User: The target is the CUB domain of human ovochymase-1. What is its binding site like?

Advisor: It is a face of strands carrying aromatic and basic side chains, bordered by loops, one of them acidic.

User: I have the target and a starting nanobody, each numbered sequentially rather than by an antibody scheme.

Target: CGSLAILVEEGTNHSAKYPDLYPSNTRCHWFICAPEKHIIKLTFEDFAVKFSPNCIYDAVVIYGDSEEKHKLAKLCGMLTITSIFSSSNMTVIYFKSDGKNRLQGFKARFTIL

Nanobody: QVQLVESGGGLVRTGGSLRLSCAASGSLDSFYLMKWYRQAPGLQREWIATILDDGSVKYASSVEGRFTGSRENEETVYLYLNNLEPEDTAVYYCEVTDLDTDESYWGQGTQVTVSS

In silico complex, binder last:
């Protein structure tokens, strides 16, 4: 699962089945691209992913560039509204889940800066 | 503990085509990225493509439309190089990034030479 989006002003994204429980044993990816010479502000408006130390079971991994060279975050657990800034005009989000203890996942907003 | 072996390089004329392959062995789980890079003489290594576990591919703008990546299975990916030009002459590398450990594994590379 996943998507490719090209932003003009802003956009939104969410995990599969949000706000219901995300699917088990899944791997998803989202590519968000803004015009050149812009960066992206990613804001998680809701975030509930199974917690584990070092996010070894369920995880959201975020890169701020097209080469996946600049990891911005590896996230799990329950987060309040959180903003992350890309290092380029692209943000890449990877998500995995295992077979147990699922939550609602996430809802994100992307803003071009 | 991942080993990568690239193959399929060679000498080809301008406008020609090649298929590169990358075979992985060792301990891969399903949370990783397989990528293609190249390095021309005297230049820095250039990212070309990322091939995801579902077979979708993200390309660098310099090769989009000419190069096509694909996944055969969990351990083998391809890079089809079309409409080759002398500027595409480089050693082509396969790389795996483990998304859980942040470890990177590199192959030895395969030489592609494009003659005019």
């Amino acid at each position: 699962c996943g998507s490719l989006a090209i932003l003009v002003e802003e956009g939104t994204n969410h995990s599969a089945k949000y706000p219901d429980l995300y699917p088990s044993n899944t791997r998803c990816h989202w590519f968000i691209c803004a015009p050149e010479k812009h960066i992206i502000k990613l804001t998680f408006e809701d975030f509930a992913v199974k917690f584990s130390p070092n996010c070894i079971y369920d995880a959201v991994v975020i890169y701020g560039d097209s080469e996946e060279k600049h990891k911005l975050a590896k996230l799990c657990g329950m987060l309040t509204i959180t903003s992350i800034f890309s290092s380029s005009n692209m943000t890449v989000i990877y998500f995995k889940s295992d077979g147990k203890n699922r939550l609602q996942g996430f809802k994100a907003r992307f803003t071009i800066l | 503990q991942v080993q990568l072996v690239e193959s399929g390089g060679g000498l080809v004329r301008t406008g020609g085509s090649l298929r590169l392959s990358c075979a992985a062995s060792g301990s891969l789980d399903s949370f990783y990225l397989m990528k293609w890079y190249r390095q021309a003489p005297g230049l820095q290594r250039e990212w070309i493509a990322t091939i995801l576990d579902d077979g979708s591919v993200k390309y660098a703008s310099s090769v989009e439309g000419r190069f096509t990546g694909s996944r055969e299975n969990e351990e083998t990916v391809y890079l089809y190089l079309n409409n080759l030009e002398p500027e595409d002459t480089a050693v082509y590398y396969c790389e795996v990034t483990d998304l859980d450990t942040d470890e990177s594994y590199w192959g030895q590379g395969t030489q592609v030479t494009v003659s005019s």

Advisor: All structures and binding effects here are computed, not measured. Each mutant is compared with the parent, the best design so far.

User: What do L33F and L99D do in the nanobody? L33 in CDR1 touches target E68 and Y94; L99 in CDR3 touches target Y63 and Y94.

Advisor: The mutant comes out far behind in the prediction, with no reliable pose. Crowding at 33 or charge against aromatic rings at 99 could be responsible.

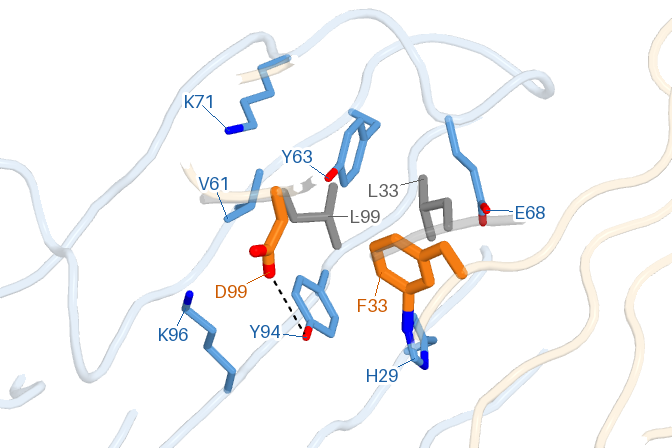
L33F and L99D near target Y63, E68 and Y94, with old side chains gray, new ones orange and target residues blue. Each close-up shows one of several predicted models, with close polar atoms joined by dashes; the description keeps to bonds found in a majority of the models.

User: And K58Q with D100S? In CDR2, K58 contacts target F31, M90 and the S66 backbone, and salt-bridges E68. D100 pairs with target K74 and K96.

Advisor: This ranks far worse, and its placement is uncertain. Both mutations remove charges that formed salt bridges, so either may matter.

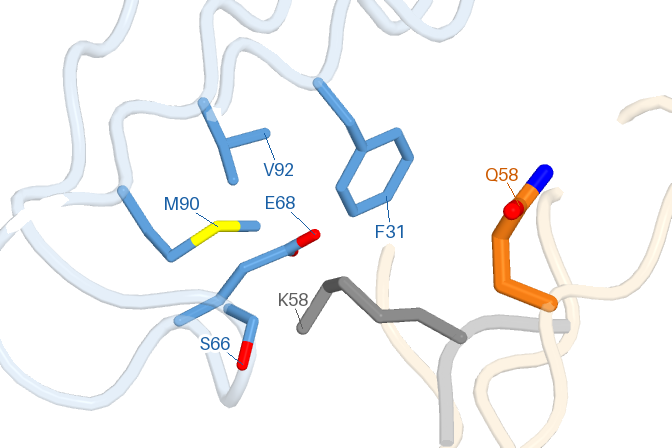
K58Q beside target F31, S66 and E68.

User: D102 in CDR3 salt-bridges target K71. What about D102P?

Advisor: The predicted effect is strongly negative, and no dependable pose emerges. Proline removes the charge and may also distort the loop.

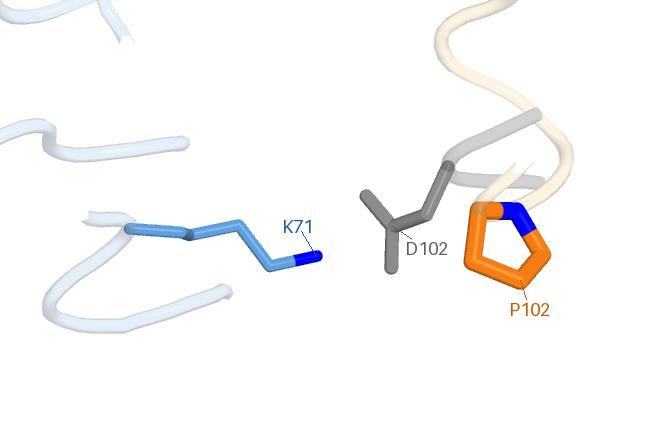
D102P near target K71, laid onto the parent's pose.

User: What about K58R, at the lysine that pairs with target E68?

Advisor: It ranks better and becomes the parent. Arginine keeps target F31, the S66 hydrogen bond and the E68 salt bridge, though it loses M90. Its broader charged group may serve these partners better.

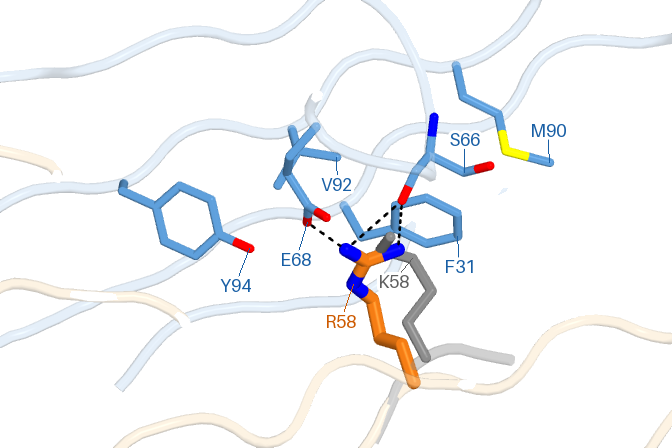
K58R among target F31, S66, E68 and M90.

User: The nanobody's own F31, in CDR1, lies against target R27, V61, Y94, F95 and K96. How does F31W fare?

Advisor: The modelled interaction gets stronger, so W31 is carried forward. Tryptophan keeps those neighbors and adds target A59, probably filling the patch more completely. Nanobody Y37 also gains a hydrogen bond to target E67.

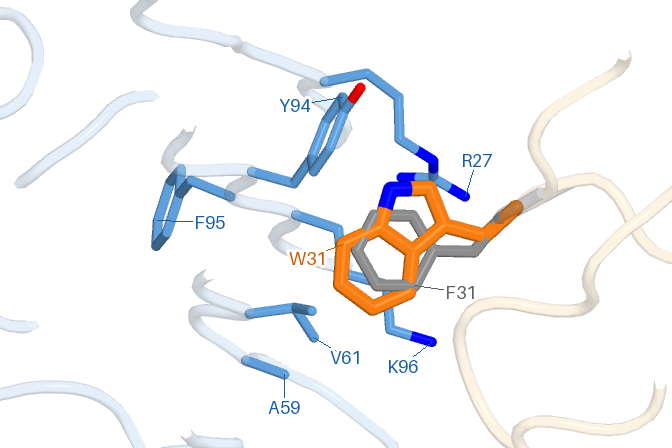
F31W with target R27, A59, V61, Y94 and K96.

User: Next are L52F and D54E in CDR2. L52 rests on target H29, F31 and Y94, while D54 grazes H29.

Advisor: Together they are predicted to impair binding severely. F52 loses target F31, and E54 remains marginal. The rigid ring may fit less well than leucine, though it isn't tested alone.

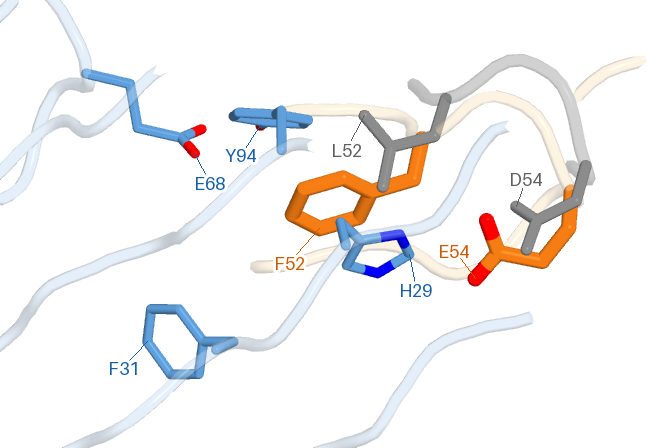
L52F and D54E near target H29, F31 and Y94.

User: What if L52W replaces that leucine, and R58H replaces the arginine bonded to target S66 and E68?

Advisor: The pair ranks much worse. W52 keeps leucine's partners and adds a hydrogen bond to target Y94, but H58 loses both polar links. That loss may outweigh the gain.

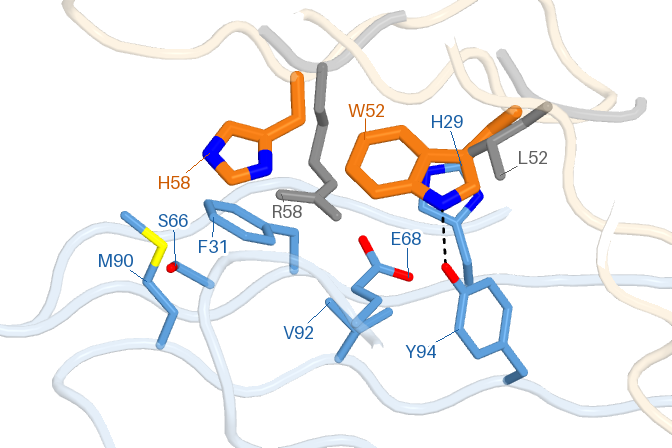
L52W and R58H among target H29, F31, S66, E68 and Y94.

User: How about D54I and D100L? D54 skims target H29, and D100 bridges target K74 and K96.

Advisor: The modelled interaction gets far weaker. I54 settles against target H29, and L100 reaches I56 and keeps its backbone bond to K74, but both salt bridges vanish. Nonpolar contact seems a poor exchange for them.

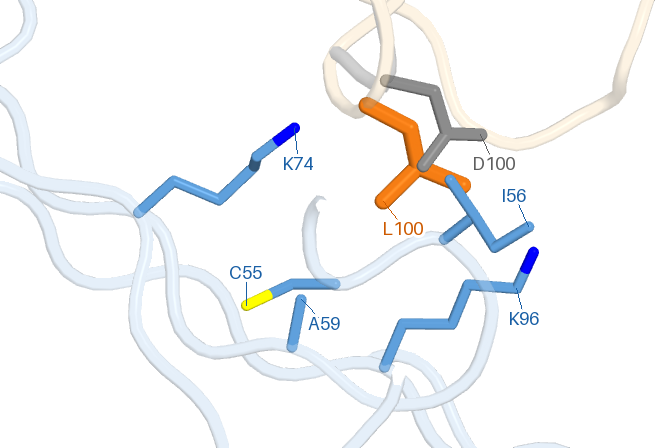
D100L near target I56, K74 and K96.

User: T97 in CDR3 only brushes target Y63. What does T97P do?

Advisor: It falls far behind in the prediction, without a trustworthy pose. So slight a contact can't explain that; proline may disrupt the backbone at the base of CDR3.

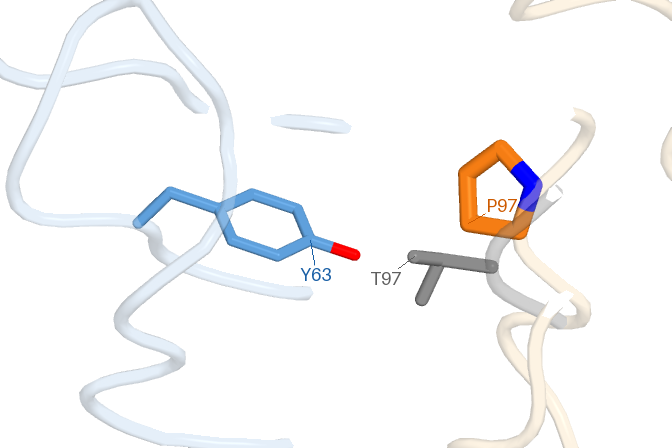
T97P beside target Y63.

User: And L52N with R58Y? Both old residues touch target F31, with L52 also on H29 and Y94, and R58 on S66 and E68.

Advisor: The predicted effect is large and negative. N52 retains only target H29. Y58 touches F31 and hydrogen-bonds to H29, abandoning S66 and E68. Lost packing and lost charge could both contribute.

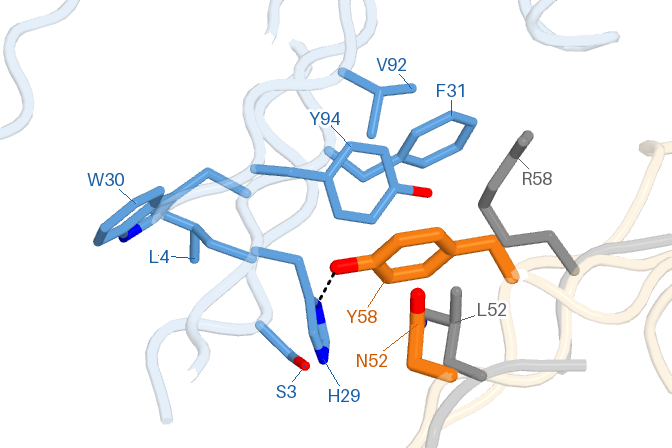
L52N and R58Y near target H29, F31 and Y94.

User: S30 in CDR1 hydrogen-bonds to target R27. What about S30V?

Advisor: It ranks about the same, so the parent stays. Valine bonds to target R27 through the nanobody backbone, suggesting that the hydroxyl is dispensable.

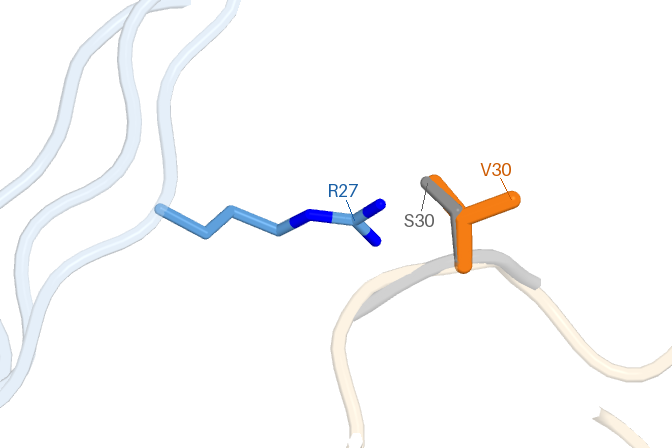
S30V next to target R27.

User: What of L33Y with D54N? L33 now sits against target Y63, E68 and Y94, and D54 is at the fringe of H29.

Advisor: This mutant ranks far worse and cannot be placed with confidence. Tyrosine may be too bulky for leucine's spot, although D54N could contribute.

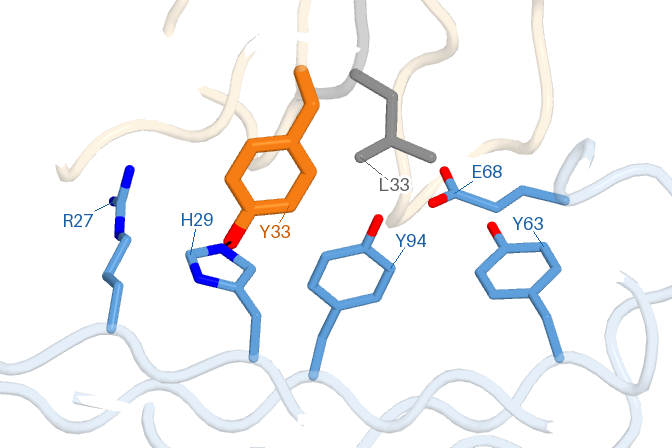
L33Y among target Y63, E68 and Y94.

User: S56 in CDR2 makes glancing contact with target H29. How does S56G compare?

Advisor: The prediction is essentially unchanged, and serine stays. Glycine has no consistent target contact, so serine probably adds little. The link from nanobody Y37 to target E67 also goes, at no evident cost.

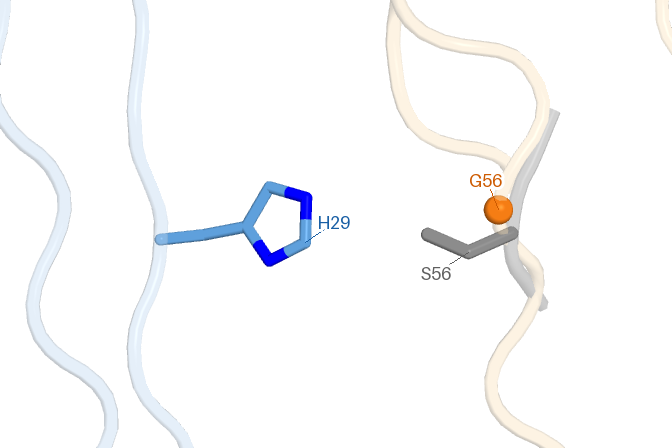
S56G near target H29.

User: W31 covers target R27, A59, V61, Y94, F95 and K96. What happens with W31E?

Advisor: It is predicted to impair binding greatly, leaving no credible pose. Despite the target's nearby positive charges, this patch appears to need a broad ring.

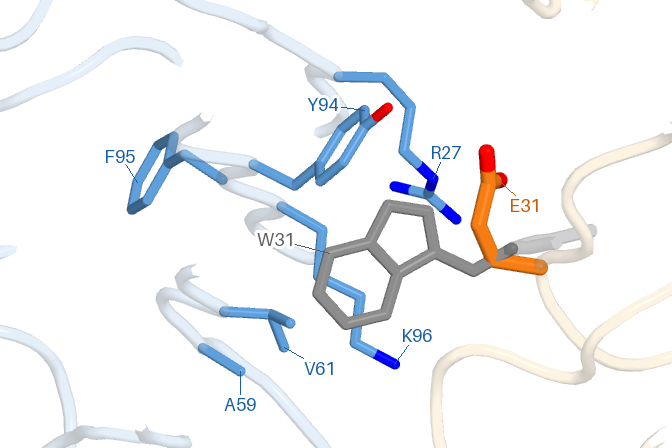
W31E near target R27, V61, Y94 and K96, laid onto the parent's pose.

User: And L33R with L99G? Both leucines touch target Y63, and L33 also meets E68 and Y94.

Advisor: The mutant ranks much worse, with its position unresolved. Arginine brings a long, charged side chain and glycine removes one entirely, so either could spoil the packing on the tyrosines.

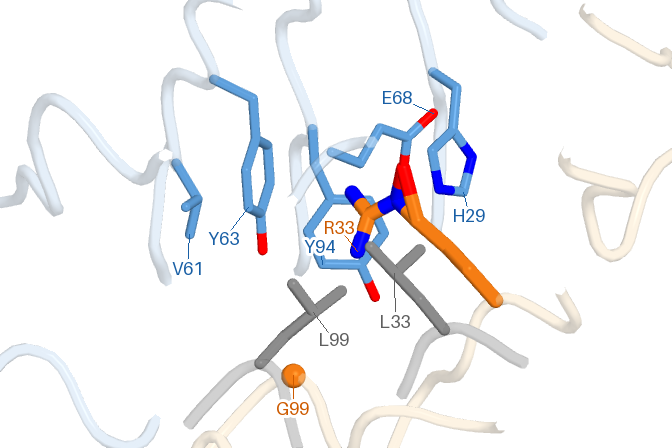
L33R and L99G near target Y63, E68 and Y94.

User: What about S56T with T97L? The old residues lightly touch target H29 and Y63, respectively.

Advisor: This comes out ahead in the prediction and becomes the parent. T56 rests against target H29, while L97 only skims Y63 and E68. Nanobody K35 trades a hydrogen bond to the E68 backbone for a salt bridge, and nanobody D53 meets target R27. A snugger fit may help, but neither mutation can be credited separately.

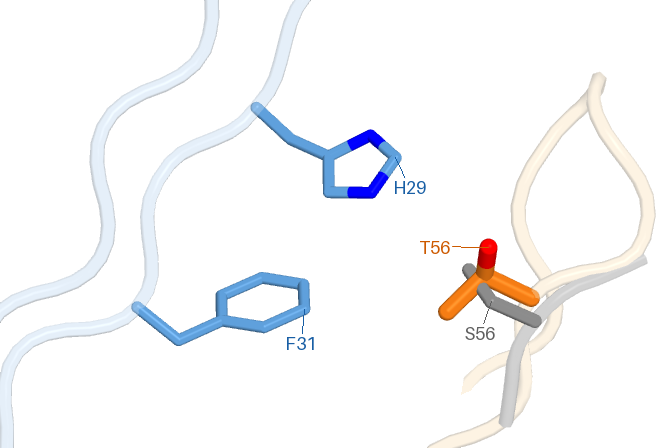
S56T beside target H29 and F31.

User: R58 still touches target F31 and bonds to S66 and E68. What does R58F do?

Advisor: The modelled interaction gets much weaker. Phenylalanine lies against target L4, H29 and F31 but loses the hydrogen bond and salt bridge. This lone mutation suggests that aromatic packing cannot replace those polar links.

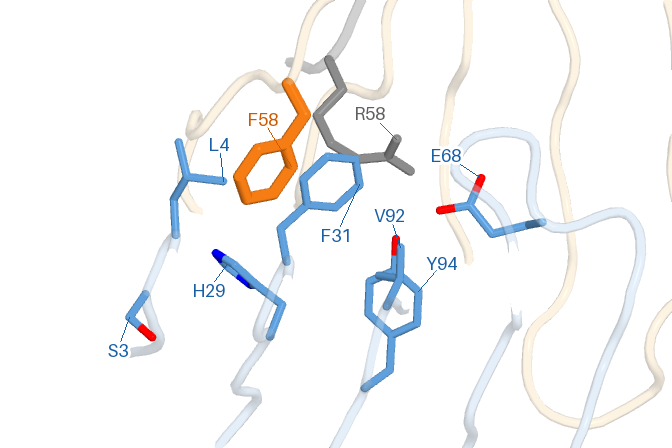
R58F among target L4, H29, F31 and E68.

User: Which design is best overall?

Advisor: The one carrying F31W, S56T, K58R and T97L. It ranks far better than the start, with a confidently predicted interface.

Best design: QVQLVESGGGLVRTGGSLRLSCAASGSLDSWYLMKWYRQAPGLQREWIATILDDGTVRYASSVEGRFTGSRENEETVYLYLNNLEPEDTAVYYCEVLDLDTDESYWGQGTQVTVSS

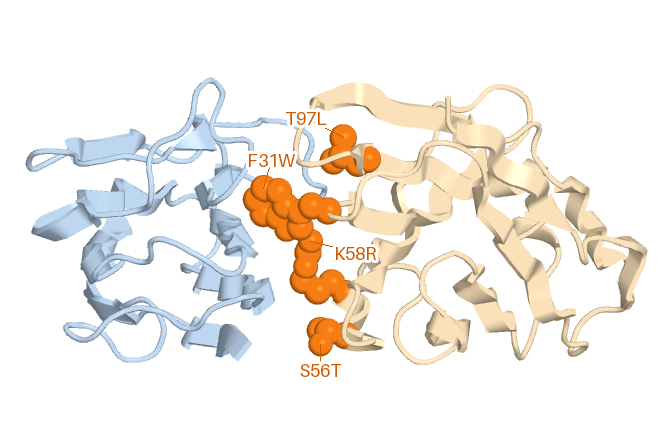
The final complex, with the target pale blue, the nanobody pale orange and side chains differing from the start as orange spheres.

User: What does this target want from a binder?

Advisor: The predictions favor a nonpolar center surrounded by matched charges. Nanobody position 31 suits a large aromatic ring, with tryptophan the best tried, over target A59, V61 and Y94. Leucines at 33, 52 and 99 cover the target's aromatic face and look worth keeping, though they were only changed alongside other residues.

Position 58 favors a long, positive side chain, preferably arginine, reaching target S66 and E68; nanobody K35 and T50 also engage E68. On the CDR3 side, the predictions favor aspartates at 100 and 102, facing target K74, K96 and K71. Positions 30 and 56 tolerate small changes, and T56 with L97 is favored as a pair.

The predictions argue against an acidic residue at 31, proline at 97 or 102, and giving up salt bridges for extra nonpolar contact.